The starting design was an 83-residue helical minibinder, modelled against NADH-quinone oxidoreductase subunit NuoE from Acidobacteriota. All structures and effects described here were predicted, and none rests on a binding measurement.

Target sequence: MTGNDTDAGPRLARVIVDQIDALRARYPTEEALLLPALHLVQEHAGGWLSEESIEAVADLLHLPVAKVAGVVSFYDMYHEHPVGRHRIRVCTNLSCQLRGAEELMELLQRELAVGEGQITPDGRCSFVHFECLGSCDTAPMAMIDDDYHENLTPGRLRQIVRELK

Starting binder: MSLAEKLYEEEKKKIENIEFKDVSEQEAYGMKLYGLFKEKAKKLYKEGKLSYKEYREVEKYGLFLHMLNTELYFKKKRKKENN

Co-folded model of the target and the binder:
């Protein structure tokens, strides 16, 4: 095996398996080790956890896959989809849906030519839906990287997206 | 020092002095701390006192605190068993 090539045997890079094994002294039960292990795997995988990675962690730690998947979905810091240089998150809670969030999602798919949870071929953007913090009087809204964008129209969102480098 | 780092260090000092009965109590405490950081970050963000980036940072440090709580529990347990 050369470098980071891990497609033979375990579905995780050997270096990551070794790092997780080194953590067992600090986190001596599989349940205790789960969060640090997921963090290491996500960082190695380019910032997100594929279903295959989740299954591999479950196998490595001898935990049910459903337990690991539940933890991944519970903690906002774990991403289940590839993340582009610019991460776009469109709120789809009920208030945002009533005020046109679906139209924003459709715009993004057309403008970026990729689906939800995918990265544009140039690595520039990705988009997913999420539940906003309850600022629904500013709906529809999206988060673009660290910026909060409220009362969005498709035209405004298109303009913003085209300016992202 | 950021707000997130300040809050983390304050809670770290408290954790260092806590003796948990068992792993279940320790896990519940860690989850409670994570939840409190999330709720505090959410409240301050809604009040306009944090940027979105600062909000996310407080949540992240809450997760790190949960991890630290777990590590310290087992470190103390090993020390106690060696005595």
């Amino acid at each position: 095996m050369t470098g980071n090539d891990t497609d033979a045997g375990p579905r995780l890079a050997r270096v990551i398996v070794d790092q997780i094994d080194a953590l067992r002294a600090r986190y001596p039960t599989e349940e205790a080790l789960l969060l640090p292990a997921l963090h290491l795997v996500q960082e190695h995988a380019g910032g997100w956890l594929s279903e295959e990675s989740i299954e591999a962690v479950a196998d490595l730690l001898h935990l049910p896959v459903a337990k690991v998947a539940g933890v991944v979905s519970f903690y906002d810091m774990y991403h289940e989809h590839p993340v582009g240089r610019h991460r776009i998150r469109v709120c789809t809670n009920l208030s945002c849906q009533l005020r046109g969030a679906e139209e924003l999602m459709e715009l993004l798919q057309r403008e970026l030519a990729v689906g939800e949870g995918q990265i544009t071929p140039d690595g520039r953007c990705s988009f997913v839906h999420f539940e906003c913090l309850g600022s629904c009087d500013t709906a529809p809204m999206a988060m673009i990287d660290d910026d909060y964008h409220e009362n969005l129209t498709p035209g405004r969102l298109r303009q913003i997206v085209r300016e992202l480098k | 020092m950021s707000l997130a780092e300040k809050l983390y260090e304050e809670e770290k000092k408290k954790i260092e002095n806590i003796e948990f009965k068992d792993v279940s109590e320790q896990e519940a405490y860690g989850m409670k701390l994570y939840g409190l950081f999330k709720e505090k970050a959410k409240k301050l963000y809604k009040e306009g006192k944090l940027s979105y980036k600062e909000y996310r940072e407080v949540e992240k440090y809450g997760l790190f605190l949960h991890m630290l709580n777990t590590e310290l529990y087992f470190k103390k347990k090993r020390k106690k068993e060696n005595n």

Target residues are always marked as such; all others belong to the binder. Helix 3 supplied most of the interface. Near its end, T70, E71, F74 and R78 met the target stretch from A25 to A32. In its middle, L63, F64, H66 and M67 covered a largely hydrophobic surface formed by target L35, P36, H39, Y75 and M77. Near its beginning, Y52 and K53 lay against target D146. Helix 2 added contacts through M31, Y34 and Y45.

Each round made substitutions in the template, meaning the best design so far, which at first was the starting design.

## Round 1: M31→H and Y55→R

M31, in helix 2, rested on target F74, while Y55, in helix 3, only grazed target L133. The pair was predicted to stabilize the complex, and both substitutions entered the template.

H31 still met target F74, R55 found no steady partner, and Y34 gained a hydrogen bond to target D76. That indirect gain may have helped, but neither substitution could be credited alone.

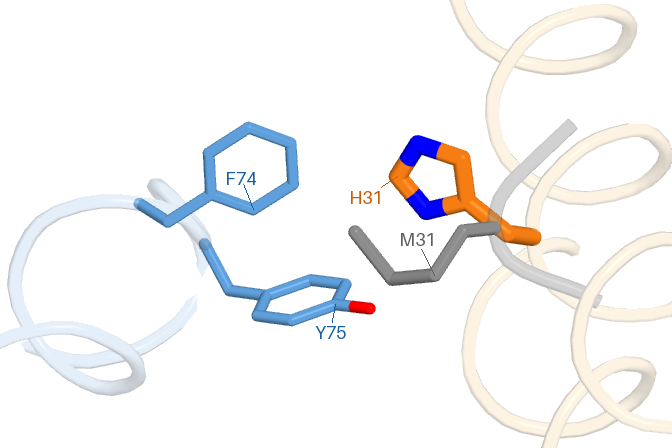
M31→H beside target F74 and Y75, with the old side chain in gray, the new one in orange and target residues in blue. Here and below, any dashes link polar atoms that lie close in one sampled model; the discussion ignores those that don't recur across predictions.

## Round 2: S51→W, K53→R and E59→D

Neither loop residue S51 nor K53 in helix 3 had a lasting target contact in the template. E59 sat near target D76, another negative charge. The substitutions were predicted to destabilize the complex severely and were dropped.

The variant could not be placed reliably, so its contacts were unknown. Aspartate retained the negative charge, but that alone did not explain so large a loss.

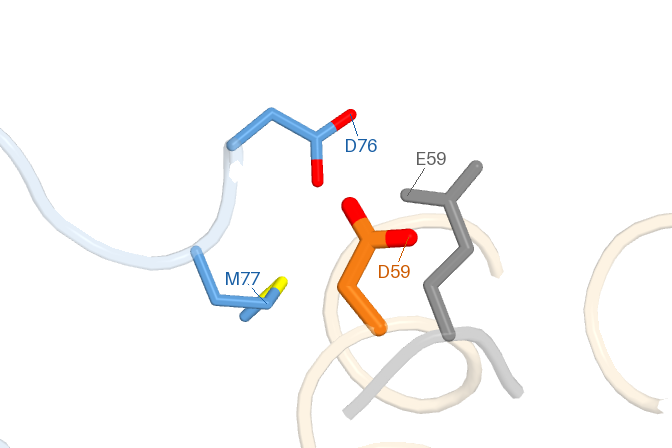
E59→D near target D76 and M77, with the variant laid onto the template's pose.

## Round 3: H31→L, K60→L and F74→R

H31 touched target F74, K60 leaned on target M77, and the binder's own F74 covered target P28 and T29. Strong destabilization was predicted, so the template stood.

No dependable binding geometry emerged. Aromatic rings often stack well on proline, making F74→R a plausible cause, though not an isolated one.

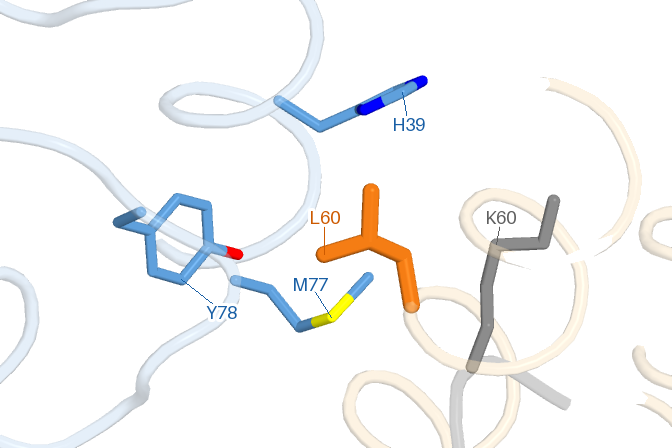
K60→L among target H39, M77 and Y78.

## Round 4: R56→Q and E71→D

R56 lay close to the similarly charged target R87. E71 rested against target R26 and Y27 and formed a salt bridge with that arginine. This pair was predicted to destabilize the complex greatly and was discarded.

The binder's position became uncertain. Aspartate is one methylene shorter than glutamate and may have lacked the reach for those contacts.

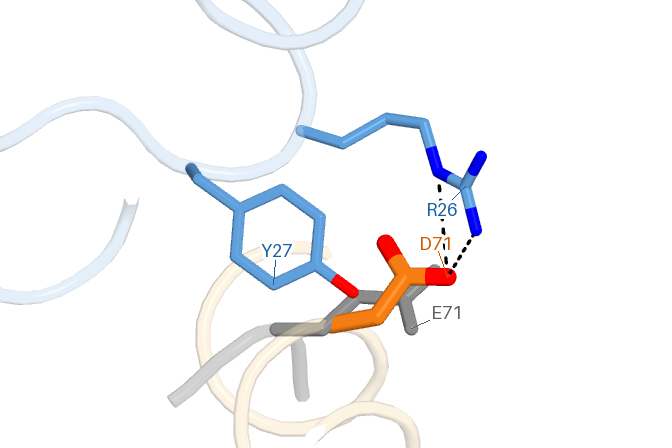
E71→D next to target R26 and Y27.

## Round 5: F64→S, F74→Y and R78→N

F64 lay against target H39, F74 met target P28 and T29, and R78 hydrogen-bonded to the backbone of target A25. The prediction was a less stable complex, and the template was kept.

Without a trustworthy pose, the cause remained open: a lost ring at 64, an added hydroxyl at 74 or a shorter hydrogen-bond donor at 78 could each have contributed.

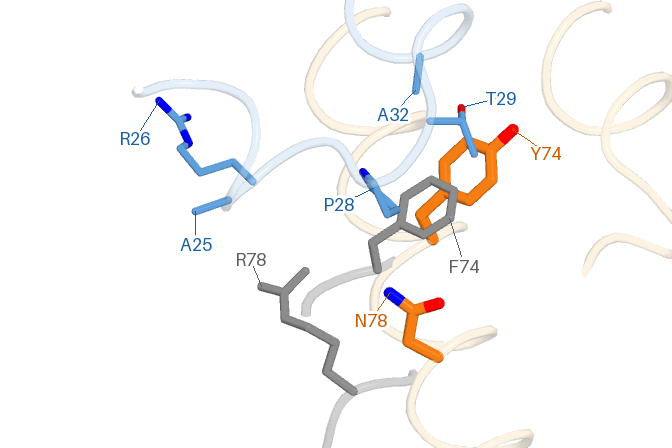
F74→Y and R78→N with target A25, R26, P28, T29 and A32.

## Round 6: Y34→L, K53→M and E71→D

Y34 contacted target Y75 and hydrogen-bonded to target D76, K53 had no regular partner, and E71 engaged target R26 and Y27. Together the substitutions were predicted to destabilize the complex sharply, and none was retained.

The new contacts could not be assigned. A second large loss involving E71→D strengthened the suspicion about length, although leucine also removed the ring and hydroxyl of Y34.

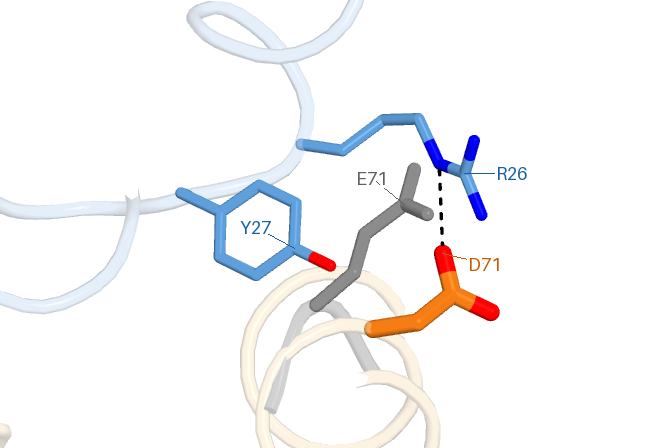
E71→D shown with target R26 and Y27.

## Round 7: M67→Q

The M67 side chain nestled against target L35, P36 and H39, and a backbone hydrogen bond linked the residue to target Y27. This substitution alone was predicted to destabilize the complex severely, so methionine stayed.

The variant had no well-defined placement. Glutamine is similar in length, which pointed to polarity: an amide pressed against leucine and proline gives up water without gaining good hydrogen-bond partners.

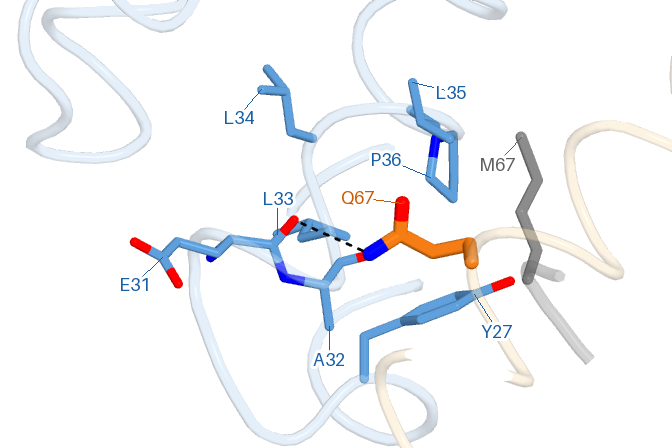
M67→Q with nearby target residues, including Y27, L35 and P36.

## Round 8: Y34→F

Y34 set its ring against target Y75 and made a hydrogen bond to target D76. Removing its hydroxyl was predicted to destabilize the complex, and tyrosine was retained.

Although the resulting pose was unreliable, so small a chemical change suggested that the hydroxyl itself mattered, probably as a donor to the target's aspartate.

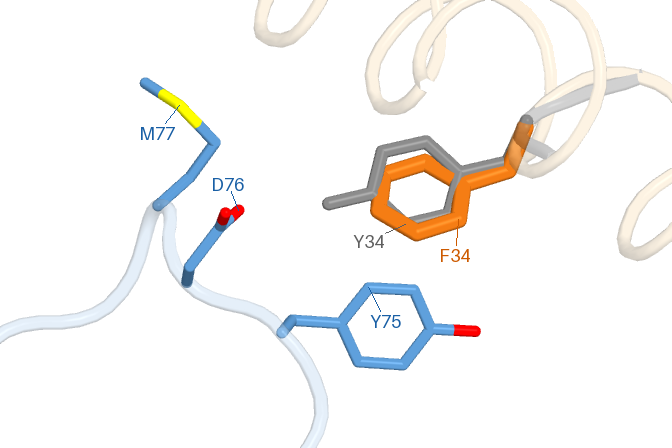
Y34→F beside target Y75, D76 and M77, with the variant superimposed on the template's pose.

## Round 9: R56→N, L63→F and H66→Q

R56 was near target R87, L63 fitted against target Y75, M77 and Y78, and H66 touched target L35 and Y75. The combination was predicted to destabilize the complex and was not adopted.

F63 kept the leucine's partners and added target L35. Q66 touched target L35 and hydrogen-bonded to target Y75, while N56 brushed target D146. The pose shifted, however: Y34 reached target F74 but lost its bond to target D76, and Y52 left target D145. These distant losses may have outweighed the local gains.

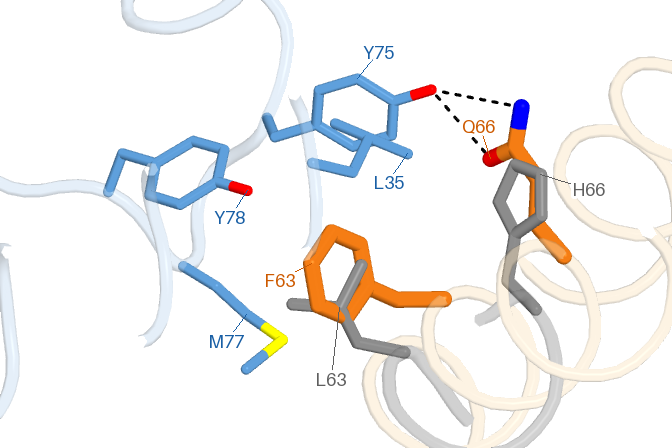
L63→F and H66→Q against target L35, Y75, M77 and Y78.

## Round 10: R56→H, L63→M and E71→F

R56 neighboured target R87, L63 sat on target Y75, M77 and Y78, and E71 paired with target R26. A far less stable complex was predicted, leaving the template unchanged.

The binding arrangement was unresolved. Phenylalanine cannot form the salt bridge at 71, a likely cost that could not be separated from the other changes.

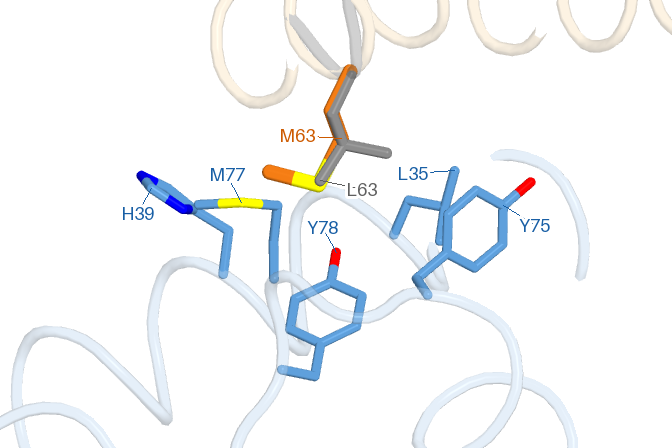
L63→M, laid onto the template's pose, among target L35, H39, Y75, M77 and Y78.

## Round 11: Y45→A, L63→A and L68→Y

Y45 and L68 made only glancing contact with target D147 and Y27, respectively, whereas L63 lay against target Y75, M77 and Y78. The set was predicted to destabilize the complex strongly and was set aside.

No clear pose resulted. Alanine at 63 may have left a hydrophobic gap, and the bulkier residue at 68 may have added crowding.

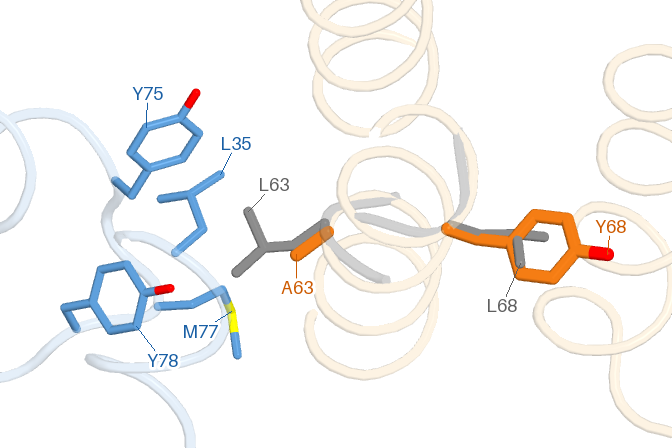
L63→A and L68→Y, overlaid on the template's pose, with target L35, Y75, M77 and Y78.

## Round 12: E59→W and F74→G

E59 sat beside the negative target D76, and F74 covered target P28 and T29. Predicted stability fell steeply, and neither substitution was kept.

The model could not settle the binder's position. Glycine removes the ring and tends to weaken helices, which could have masked any benefit from neutralizing position 59.

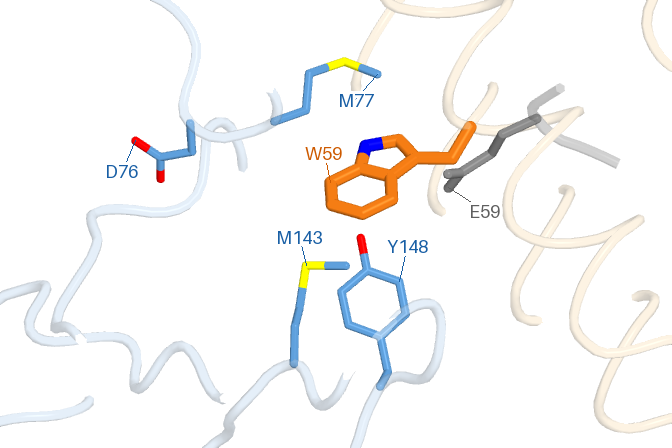
E59→W with target D76, M77, M143 and Y148.

## Round 13: Y52→H and F64→M

Y52 rested on target D145, and F64 on target H39. These substitutions were predicted to destabilize the complex, so both original residues remained.

The variant's contacts were uncertain. Flexible methionine may have matched the target's histidine less well than a flat ring did, but the smaller ring at 52 was also a candidate.

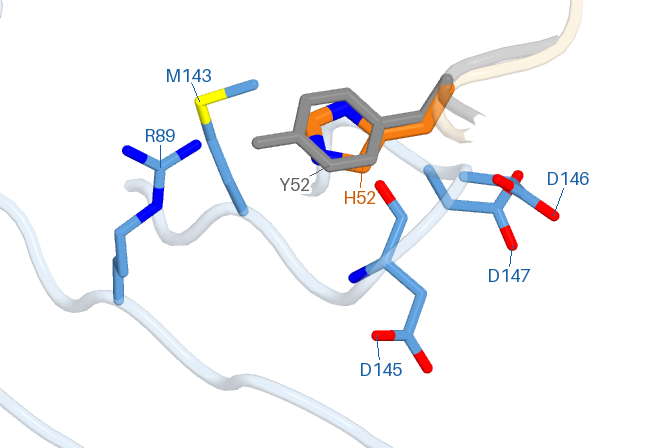
Y52→H, placed on the template's pose, near target R89, M143, D145, D146 and D147.

## Round 14: Y34→I, F64→N and F74→Y

Y34 engaged target Y75 and D76, F64 met target H39, and F74 lay over target P28 and T29. The predicted destabilization was large, and the template carried on.

No reliable pose was found. Losing aromatic contacts on both helices was a reasonable explanation, while the effect of F74→Y itself remained unknown.

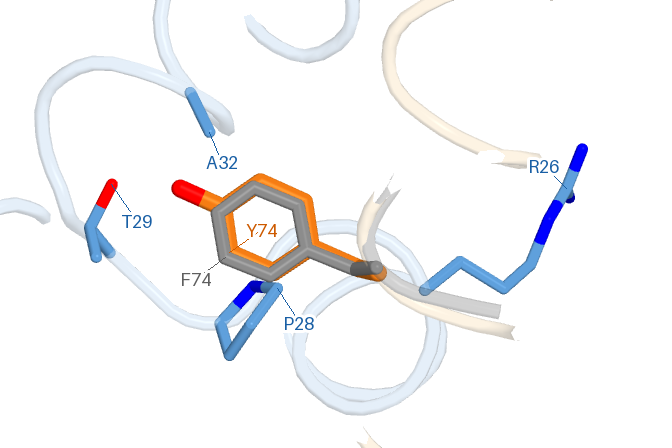
F74→Y, superimposed on the template's pose, with target R26, P28, T29 and A32.

## Round 15: L3→E, H31→M and Y45→N

L3, in helix 1, had no consistent target contact. H31 touched target F74, and Y45 skimmed target D147. The variant was predicted to destabilize the complex severely and went no further.

Its placement was doubtful, and the old contacts explained little. Reverting position 31 may have cost something, or the polar replacements may have disturbed the binder's own fold.

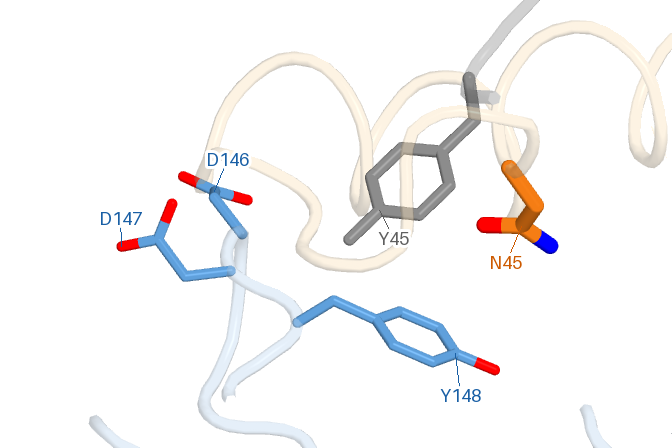
Y45→N near target D146, D147 and Y148, with the variant laid onto the template's pose.

## Round 16: F64→S

F64 held its ring against target H39. Serine here was by itself predicted to destabilize the complex strongly, so phenylalanine stayed.

The binder no longer had a convincing pose, suggesting that a small polar side chain could not replace the ring's packing. The same substitution had accompanied a milder loss in round 5, a difference the contacts did not explain and a reason not to assume that losses simply accumulate.

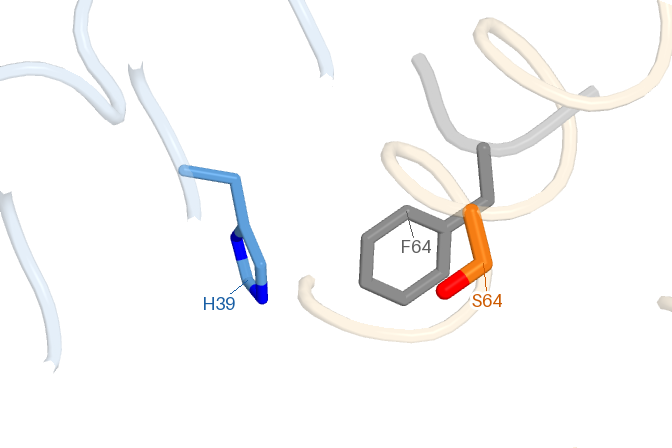
F64→S beside target H39.

## Round 17: E59→R

E59 placed its carboxylate near that of target D76. Reversing the charge was predicted to stabilize the complex greatly, and this variant became the template.

R59 formed salt bridges with target D76 and D146 and lay against target M77, although it also approached the positive target R87. Y34 gained a hydrogen bond to the backbone of target D76, while Y52 lost its packing against target D145. Turning repulsion into attraction probably drove the gain, something neither aspartate nor tryptophan at 59 could have offered.

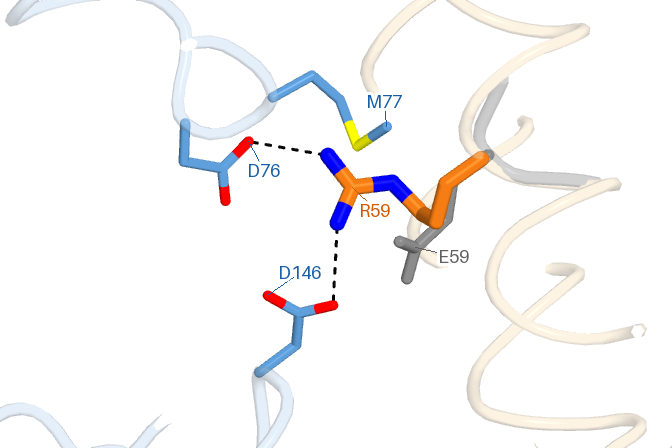
E59→R with target D76, M77 and D146, with the old binder laid onto the new pose.

## Round 18: Y52→Q, K53→E and R56→L

In the new template, Y52 touched target R85 and H86 and hydrogen-bonded to the backbone of that arginine. K53 had no steady partner, and R56 just reached target G84. The substitutions were predicted to stabilize the complex, and all were carried forward.

Q52 preserved the tyrosine's contacts and added a hydrogen bond to target D145. E53 rested against target R85, L56 lightly touched target M77 and R85, and K46 gained a salt bridge with target D147. The new polar contacts and the reduced positive charge near target R85 may both have helped, but their shares were unknown.

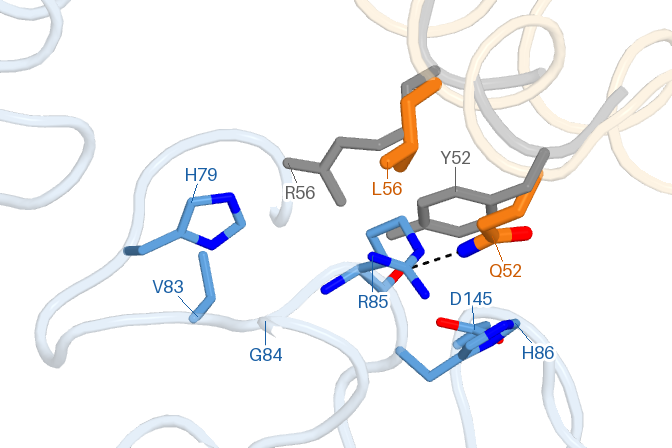
Y52→Q and R56→L with target H79, V83, G84, R85, H86 and D145.

## The final design

The round 18 variant was the best overall. It carried M31→H, Y52→Q, K53→E, Y55→R, R56→L and E59→R, and its complex was predicted to be far more stable than the starting one, with a confidently modelled interface.

Final binder: MSLAEKLYEEEKKKIENIEFKDVSEQEAYGHKLYGLFKEKAKKLYKEGKLSQEERLEVRKYGLFLHMLNTELYFKKKRKKENN

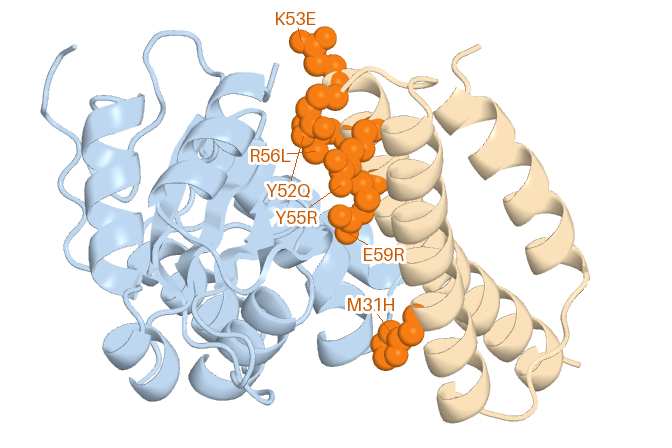
The whole final complex, with the target in pale blue, the binder in pale orange and side chains that differ from the start as orange spheres.

## What the predictions favored

The predictions favored a hydrophobic centre on helix 3: L63 against target Y78, an aromatic F64 against target H39, and M67 against target L35, P36 and H39. Beside it, H31, Y34 and H66 gathered polar rings around target Y75, with Y34 also hydrogen-bonding to target D76. Toward the helix end, they favored keeping a long acidic E71 for target R26 and the F74 ring over target P28, although these positions were only changed alongside others.

The acidic patch of target D76, D146 and D147 was best matched by long, positive side chains. R59 gave the clearest evidence, and K38, K42, K46 and R55 also formed salt bridges there in the final model. Near target R85, the favored combination was a polar Q52, an acidic E53 and a neutral L56.

The predictions argued against a negative charge at 59, serine at 64, glutamine at 67 and loss of the hydroxyl at 34. Less directly, they disfavored shortening E71, replacing L63 or removing the ring at 74.